Researcher: The binder covers a stretch of strand and a neighbouring helix on a PB1 domain-containing protein from Schistosomatidae. It is a nanobody, numbered sequentially rather than by an antibody scheme.

Target: MLAIKFFIYNPECSIPITYRLQWSLFKNMDWNKLIKKLHEITHKQYSGFTLTWNDGFHNCIITDVKDILRAVEYMQTKQLHHDDCLHIKVNSLPKSLPNENVFTISNSSK

Starting nanobody: QVQLQESGGGLVQPGGSLRLSCAASGTIVRNHRMGWYRQAPGKERELVASIFSDGSEIYAESVEGRFTISRDNVKNTLYLQMNSLKPEDTAMYYCRDDNRGSWGQGTQVTVSS

Predicted starting complex, target first:
């Protein structure tokens, strides 16, 4: 396993960004640190992210680091990608729309 | 007063390679989010690659697998290794300190088919 590649998509841009995380750096990553990094990469423009990976048949949801570890183990067993990297799709979620007709209770999202 | 000076651009055939350099002063490259951006004629400036203080790297999907960002902490210099160059990589390439919002003057890369 060389790395985990995060393909980051946002609703405003047709060209995704690839975040390559070396496997040695991932070993000490927790979910909160990962989410903070994704916010840093996207300039804190989004409210959150949904993460999925494809096992060759289905798009599988990732909700924690353990899901990533299971995906890595599966990918290594099945040799799904020739680049020896786990590929994760990241969909960026838009922020609340406080300037729309929809009433939104603003929270300190800091 | 951050100063960024790009070099290493030029004319190259498709499939060729170039290595861009960005010599920095007034900032410490290791401590900042540093990036390469490019602007082709008639197009908006776009991100090519960034390297973060923790060493993590991001790439535009169009260059992933072909380009590599790196830094030399002793020389305080940012690099972009560009392999398998294509005509669509033709652009002015800029170095940026993303934390400071500082830009270099750019170096031209031309890939002629």
């Amino acid at each position: 396993m060389l790395a985990i590649k995060f393909f980051i998509y946002n609703p405003e841009c047709s060209i995704p960004i690839t975040y390559r995380l070396q496997w040695s750096l991932f070993k000490n990553m927790d979910w909160n640190k990962l989410i903070k990094k994704l916010h840093e990469i996207t300039h804190k423009q989004y409210s959150g992210f949904t993460l999925t990976w494809n096992d060759g048949f289905h798009n599988c949801i990732i909700t924690d680091v353990k899901d990533i570890l299971r995906a890595v183990e599966y990918m290594q067993t099945k040799q799904l990608h020739h680049d020896d990297c786990l590929h994760i799709k990241v969909n960026s979620l838009p922020k609340s729309l406080p300037n729309e007709n929809v009433f939104t209770i603003s929270n300190s999202s800091k | 007063q951050v100063q960024l000076q790009e070099s290493g651009g030029g004319l190259v055939q498709p499939g060729g390679s170039l290595r861009l350099s960005c010599a920095a002063s007034g900032t410490i490259v290791r401590n900042h989010r540093m990036g390469w951006y490019r602007q082709a004629p008639g197009k908006e400036r776009e991100l090519v690659a960034s390297i973060f203080s923790d060493g993590s790297e991001i790439y535009a999907e169009s260059v992933e697998g072909r380009f590599t960002i790196s830094r030399d902490n002793v020389k305080n210099t940012l690099y972009l290794q560009m392999n398998s160059l294509k005509p669509e990589d033709t652009a002015m390439y800029y170095c940026r300190d993303d934390n400071r919002g500082s830009w270099g003057q750019g170096t031209q890369v031309t890939v002629s088919s």

How do they meet?

Modeller: Mostly through the nanobody's CDR2 loop and nearby framework, which form backbone hydrogen bonds with the target's Pro16, Thr18 and Arg20. Side chains also reach its helix at Lys37, Glu40 and Ile41. All structures and binding effects here are computed, not measured, and may be mistaken.

Researcher: With the starting design as the reference, what does mutating CDR2 isoleucine 58 to threonine do?

Modeller: It scores below the reference. Ile58 rests against the target's Ile17, Tyr19 and Ile41, and the variant has no reliable pose. Threonine is probably too small and polar for that hydrophobic patch.

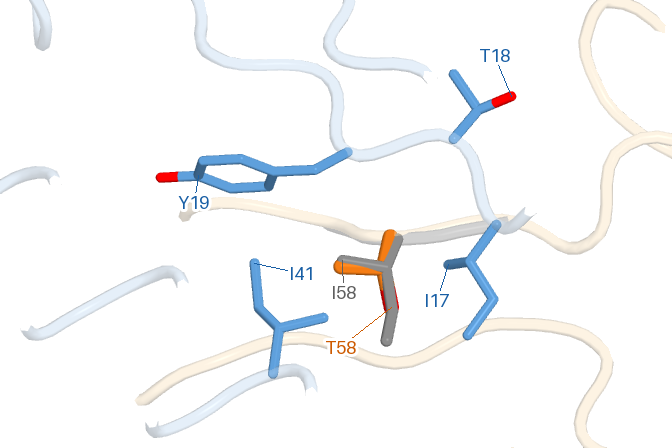
Isoleucine 58 to threonine, with the old side chain gray, the new one orange, and target Ile17, Thr18, Tyr19 and Ile41 blue. These views use one predicted model apiece and draw its polar contacts as dashes; the text follows the consensus of the predictions, so the two can differ.

Researcher: And isoleucine 58 to tyrosine?

Modeller: This is predicted to bind worse. Its placement is uncertain, but a large, rigid ring may not fit where isoleucine sits between strand and helix.

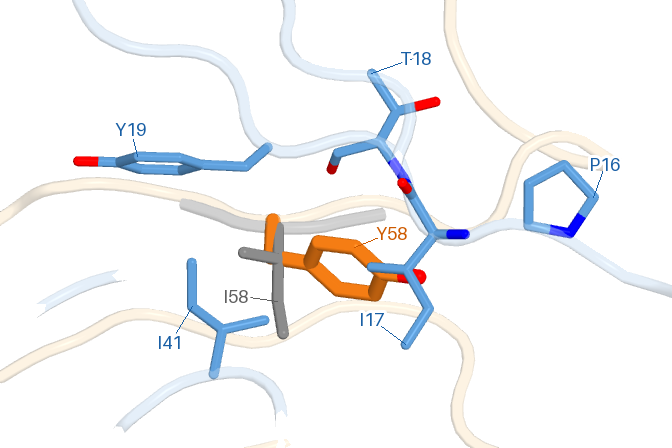
Isoleucine 58 to tyrosine, overlaid on the reference pose near target Ile17, Tyr19 and Ile41.

Researcher: What about aspartate 54 to serine, also in CDR2?

Modeller: The design comes out behind in the prediction. Asp54 forms a salt bridge with the target's Lys37, which neutral serine cannot do. That may be the cost, though no dependable pose emerges.

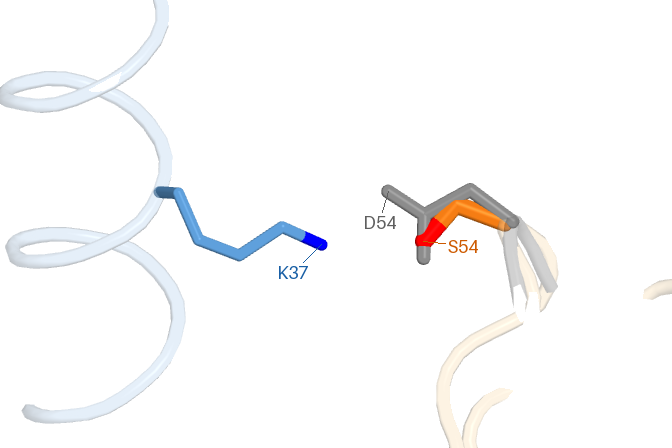
Aspartate 54 to serine, overlaid on the reference pose by target Lys37.

Researcher: Aspartate 54 to phenylalanine?

Modeller: It is inferior by the score. The binding geometry is unresolved, but a hydrophobic ring seems a poor substitute for a charge facing the target's Lys37.

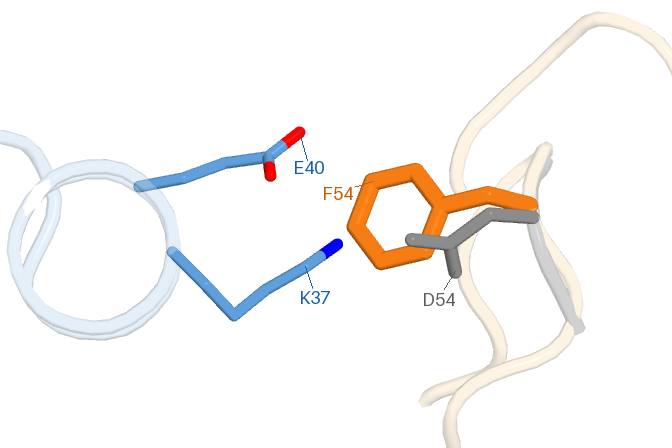
Aspartate 54 to phenylalanine, overlaid near target Lys37 and Glu40.

Researcher: How does CDR2 glutamate 57 to isoleucine fare?

Modeller: The mutation is predicted to destabilize the complex, and leaves the pose in doubt. Glu57 bonds backbone to backbone with the target's Arg20. Isoleucine could do the same, so that contact doesn't explain the result.

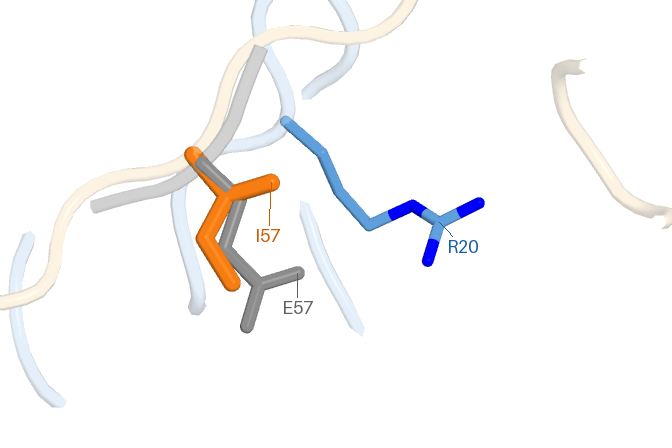
Glutamate 57 to isoleucine, overlaid beside target Arg20.

Researcher: And glutamate 57 to threonine?

Modeller: That scores below the reference, with no trustworthy pose. Threonine is polar and suits strands, so perhaps what is missing is the negative charge near the target's Arg20.

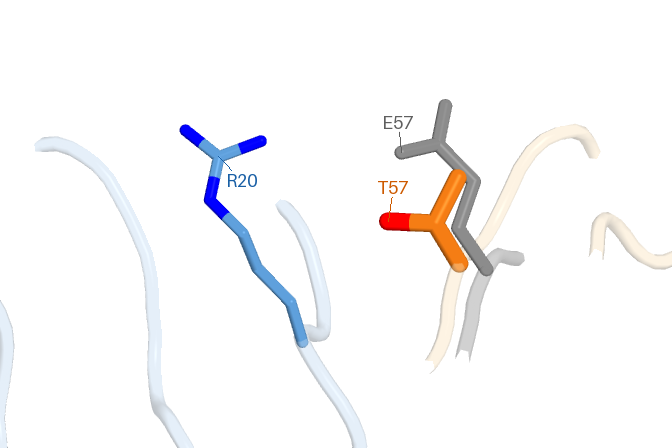
Glutamate 57 to threonine, beside target Arg20.

Researcher: In CDR1, what happens with arginine 33 to tyrosine?

Modeller: The prediction puts it behind. Arg33 hydrogen-bonds to the backbone of the target's Glu40. Tyrosine has a different reach and no charge, but the variant can't be placed reliably, so the cause stays open.

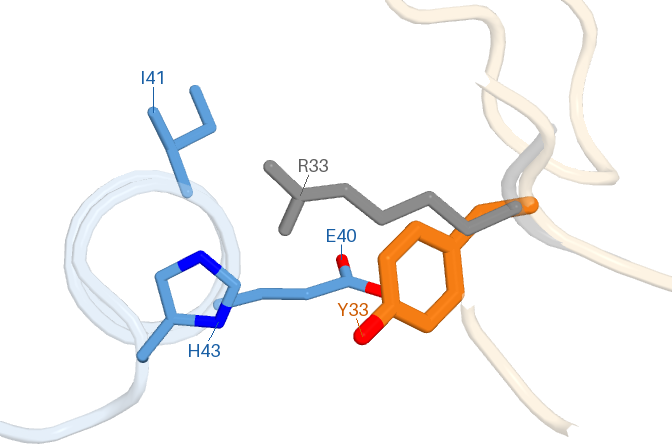
Arginine 33 to tyrosine, overlaid near target Glu40, Ile41 and His43.

Researcher: What of glutamate 57 to leucine?

Modeller: Binding is predicted to be worse, and the pose is unsettled. Leucine lacks the branch next to the backbone that isoleucine and threonine share, so lost charge near the target's Arg20 is a likelier common cause than branching.

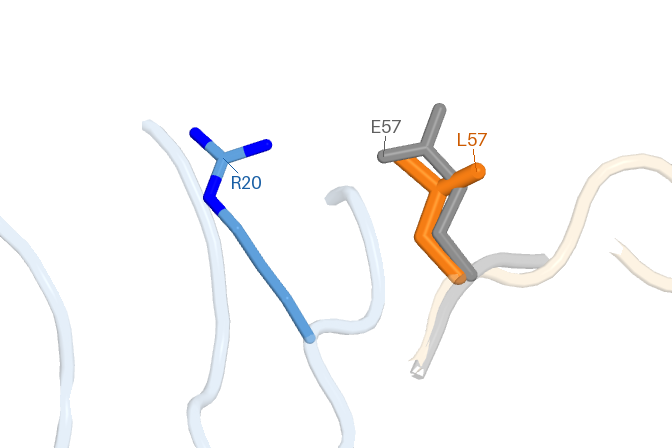
Glutamate 57 to leucine, beside target Arg20.

Researcher: Aspartate 54 to tyrosine?

Modeller: By the score it is inferior. No clear pose is found, but a hydroxyl on the ring apparently cannot replace the salt bridge to the target's Lys37.

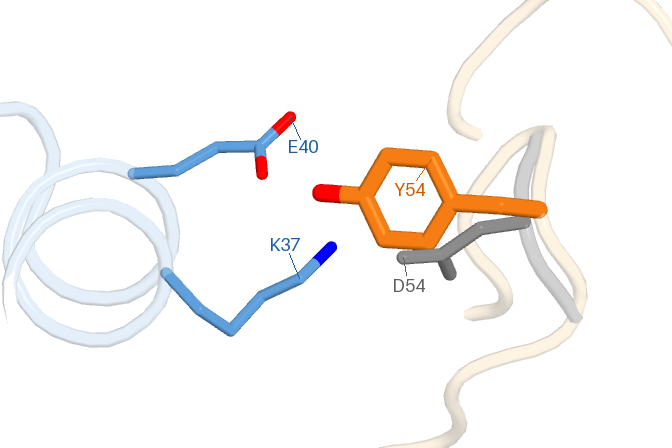
Aspartate 54 to tyrosine, overlaid near target Lys37 and Glu40.

Researcher: And CDR2 phenylalanine 52 to tyrosine?

Modeller: It scores above the reference and takes its place. Tyr52 lies against the target's Glu40 and Ile41, just as phenylalanine does. Elsewhere, the binder's Ser56 gains a hydrogen bond to Tyr19, and its Glu57 gains a salt bridge to Arg20 and a hydrogen bond to Gln22. Its Arg33 loses the bond to Glu40. The benefit may come from a subtle reseating of the loop.

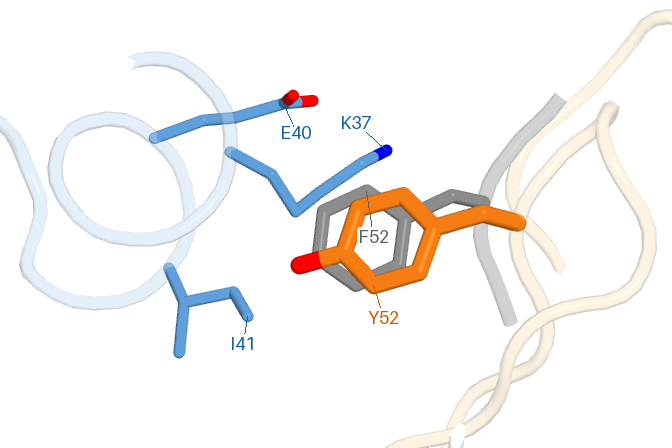
Phenylalanine 52 to tyrosine, with target Lys37, Glu40 and Ile41.

Researcher: With Tyr52 in place, what does isoleucine 58 to leucine do?

Modeller: This is predicted to stabilize the complex, and becomes the reference. Leucine touches the same target residues, Ile17, Tyr19 and Ile41. The binder's Tyr52 now also meets Tyr19, while its Asp54 loses the salt bridge to Lys37. Equal size with different branching may give a snugger fit.

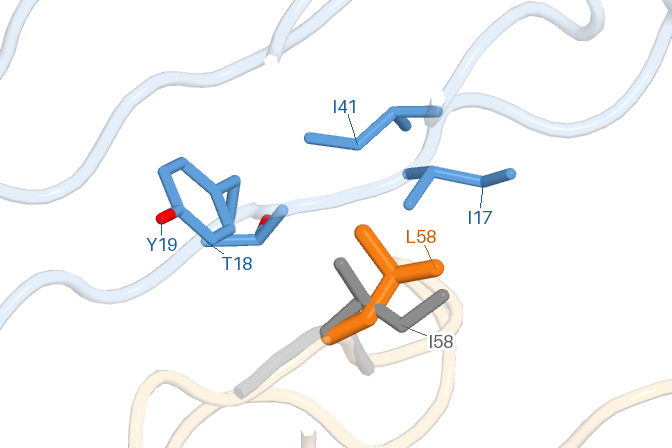
Isoleucine 58 to leucine, with target Ile17, Thr18, Tyr19 and Ile41.

Researcher: Then leucine 58 to asparagine?

Modeller: It comes out far behind in the prediction, without a credible pose. Asparagine resembles leucine in outline, but burying its amide against the target's Ile17, Tyr19 and Ile41 would probably be costly.

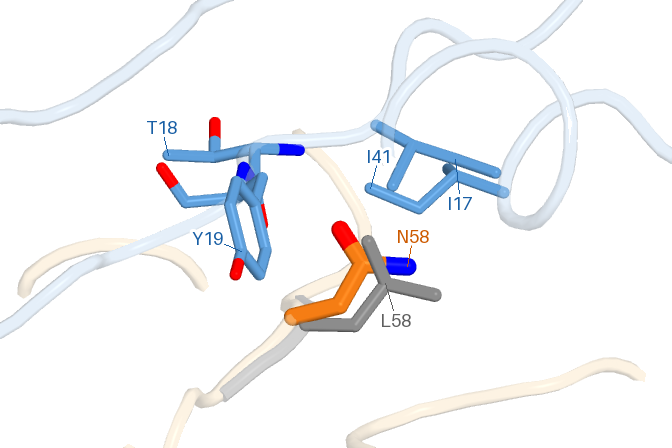
Leucine 58 to asparagine, overlaid near target Ile17, Tyr19 and Ile41.

Researcher: Leucine 58 to tyrosine?

Modeller: That design scores far below the reference. Its pose is uncertain, but the hydrophobic patch that accommodates leucine seems to lack room for a ring.

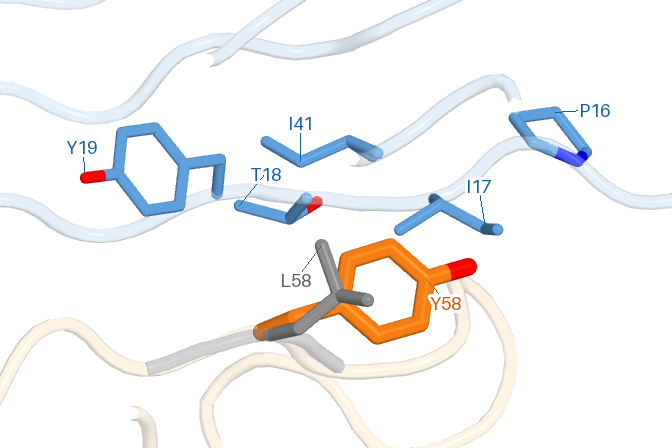
Leucine 58 to tyrosine, overlaid near target Ile17, Tyr19 and Ile41.

Researcher: What about aspartate 54 to glutamate?

Modeller: It is predicted to bind better and is carried forward as the new reference. By this stage Asp54 only grazes the target's Leu25, whereas Glu54 restores the salt bridge with Lys37. The extra methylene plausibly gives the charge the reach it needs.

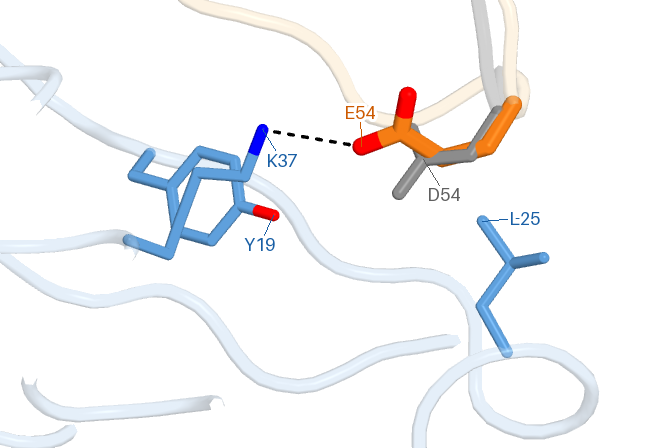
Aspartate 54 to glutamate, with target Tyr19, Leu25 and Lys37.

Researcher: Next door in CDR2, glycine 55 to tyrosine?

Modeller: The mutation is predicted to destabilize the complex greatly. The backbone of Gly55 hydrogen-bonds to the target's Gln22. The variant has no firm pose, but a bulky side chain could crowd or distort the loop there.

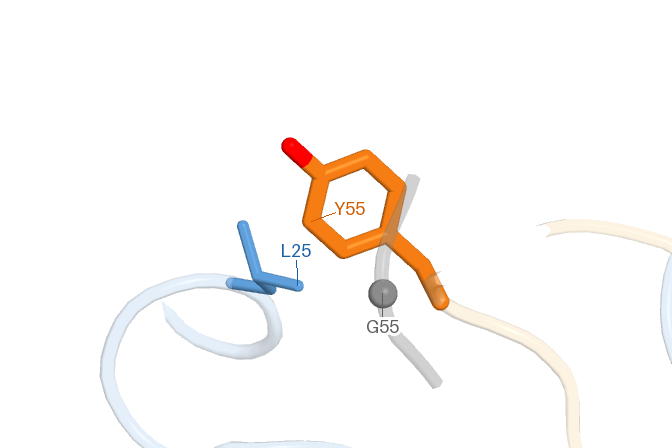
Glycine 55 to tyrosine, near target Leu25.

Researcher: How does leucine 58 to tyrosine fare now that Glu54 is present?

Modeller: It is far inferior by the score and again can't be placed with confidence. The restored salt bridge apparently does not make up for disturbing leucine's packing on the target's Ile17, Tyr19 and Ile41.

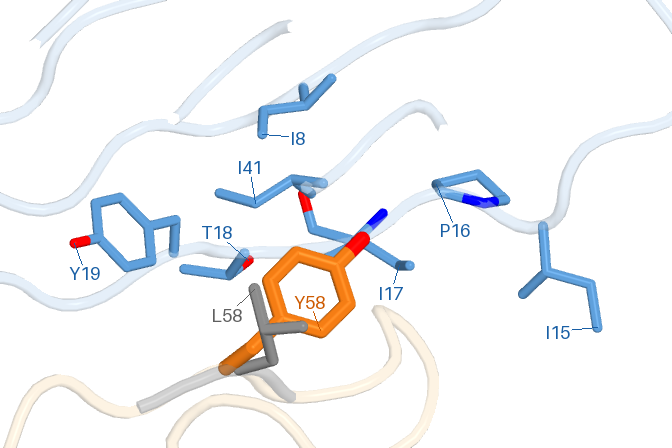
Leucine 58 to tyrosine, overlaid near target Ile15, Ile17, Tyr19 and Ile41.

Researcher: And tyrosine 52 to asparagine?

Modeller: Predicted binding is much worse. In the reference, Tyr52 leans on the target's Tyr19. The new arrangement is unclear, but a short amide probably cannot supply the broad surface of an aromatic ring.

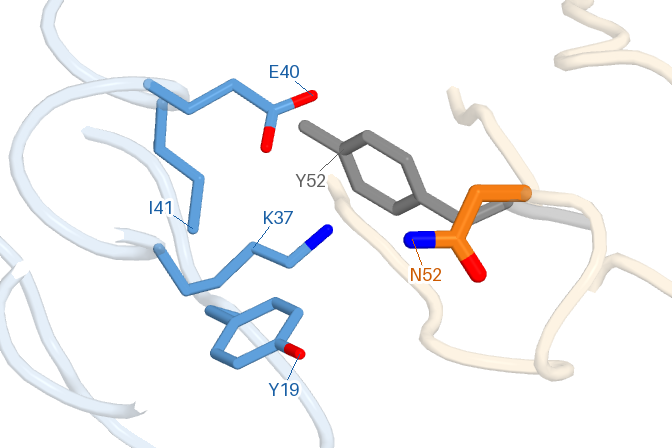
Tyrosine 52 to asparagine, overlaid near target Tyr19, Lys37, Glu40 and Ile41.

Researcher: Glycine 55 to serine?

Modeller: It scores far below the reference, with no convincing pose. Since both a small and a large side chain do poorly, the loop may need a backbone bend that only glycine adopts easily to bond with the target's Gln22.

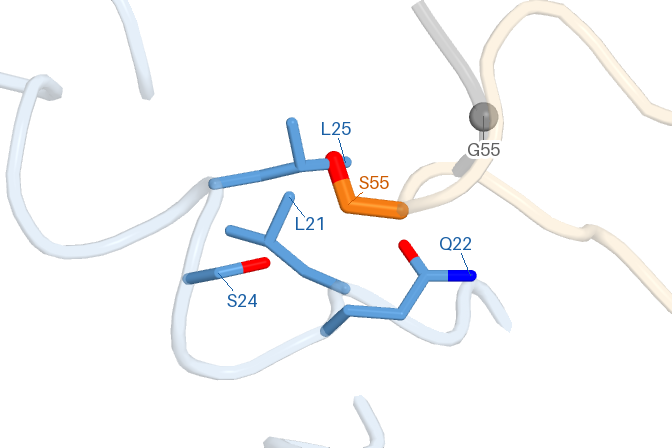
Glycine 55 to serine, overlaid near target Leu21, Gln22, Ser24 and Leu25.

Researcher: What does glutamate 54 to valine do?

Modeller: In the prediction it falls far behind. The pose is doubtful, but short, uncharged valine cannot form Glu54's salt bridge with the target's Lys37, which may account for the drop.

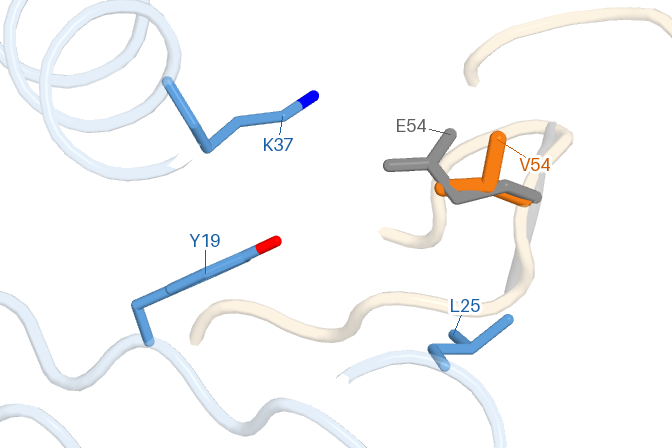
Glutamate 54 to valine, overlaid near target Tyr19, Leu25 and Lys37.

Researcher: Which design is best overall?

Modeller: The one combining phenylalanine 52 to tyrosine, isoleucine 58 to leucine and aspartate 54 to glutamate. It scores far above the start, and its interface is predicted with confidence.

Final nanobody: QVQLQESGGGLVQPGGSLRLSCAASGTIVRNHRMGWYRQAPGKERELVASIYSEGSELYAESVEGRFTISRDNVKNTLYLQMNSLKPEDTAMYYCRDDNRGSWGQGTQVTVSS

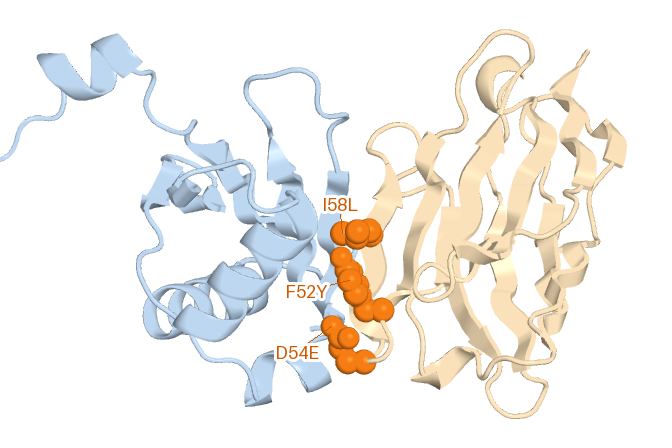
The final complex, with the target pale blue, the binder pale orange and the mutated side chains as orange spheres.

Researcher: So what does this target want from a binder?

Modeller: The predictions favor backbone pairing along its strand, with the binder's Glu57, Tyr59 and Glu61 bonded to the target's Arg20, Thr18 and Pro16. They favor a medium-sized aliphatic side chain at binder position 58, preferably leucine, against Ile17, Tyr19 and Ile41. Position 52 does best with tyrosine, resting on the target's Tyr19, and position 55 with glycine, whose backbone bonds to Gln22.

Acidic side chains suit the surrounding positive charges, with the binder's Glu54 meeting Lys37 and its Glu57 meeting Arg20. Its Glu64 also pairs with the target's Lys5 and its Ser56 bonds to Tyr19, though neither position is varied here.

The predictions argue against polar or aromatic residues at binder position 58, uncharged ones at 54 or 57, a side chain at 55, a small polar residue at 52 and tyrosine at 33.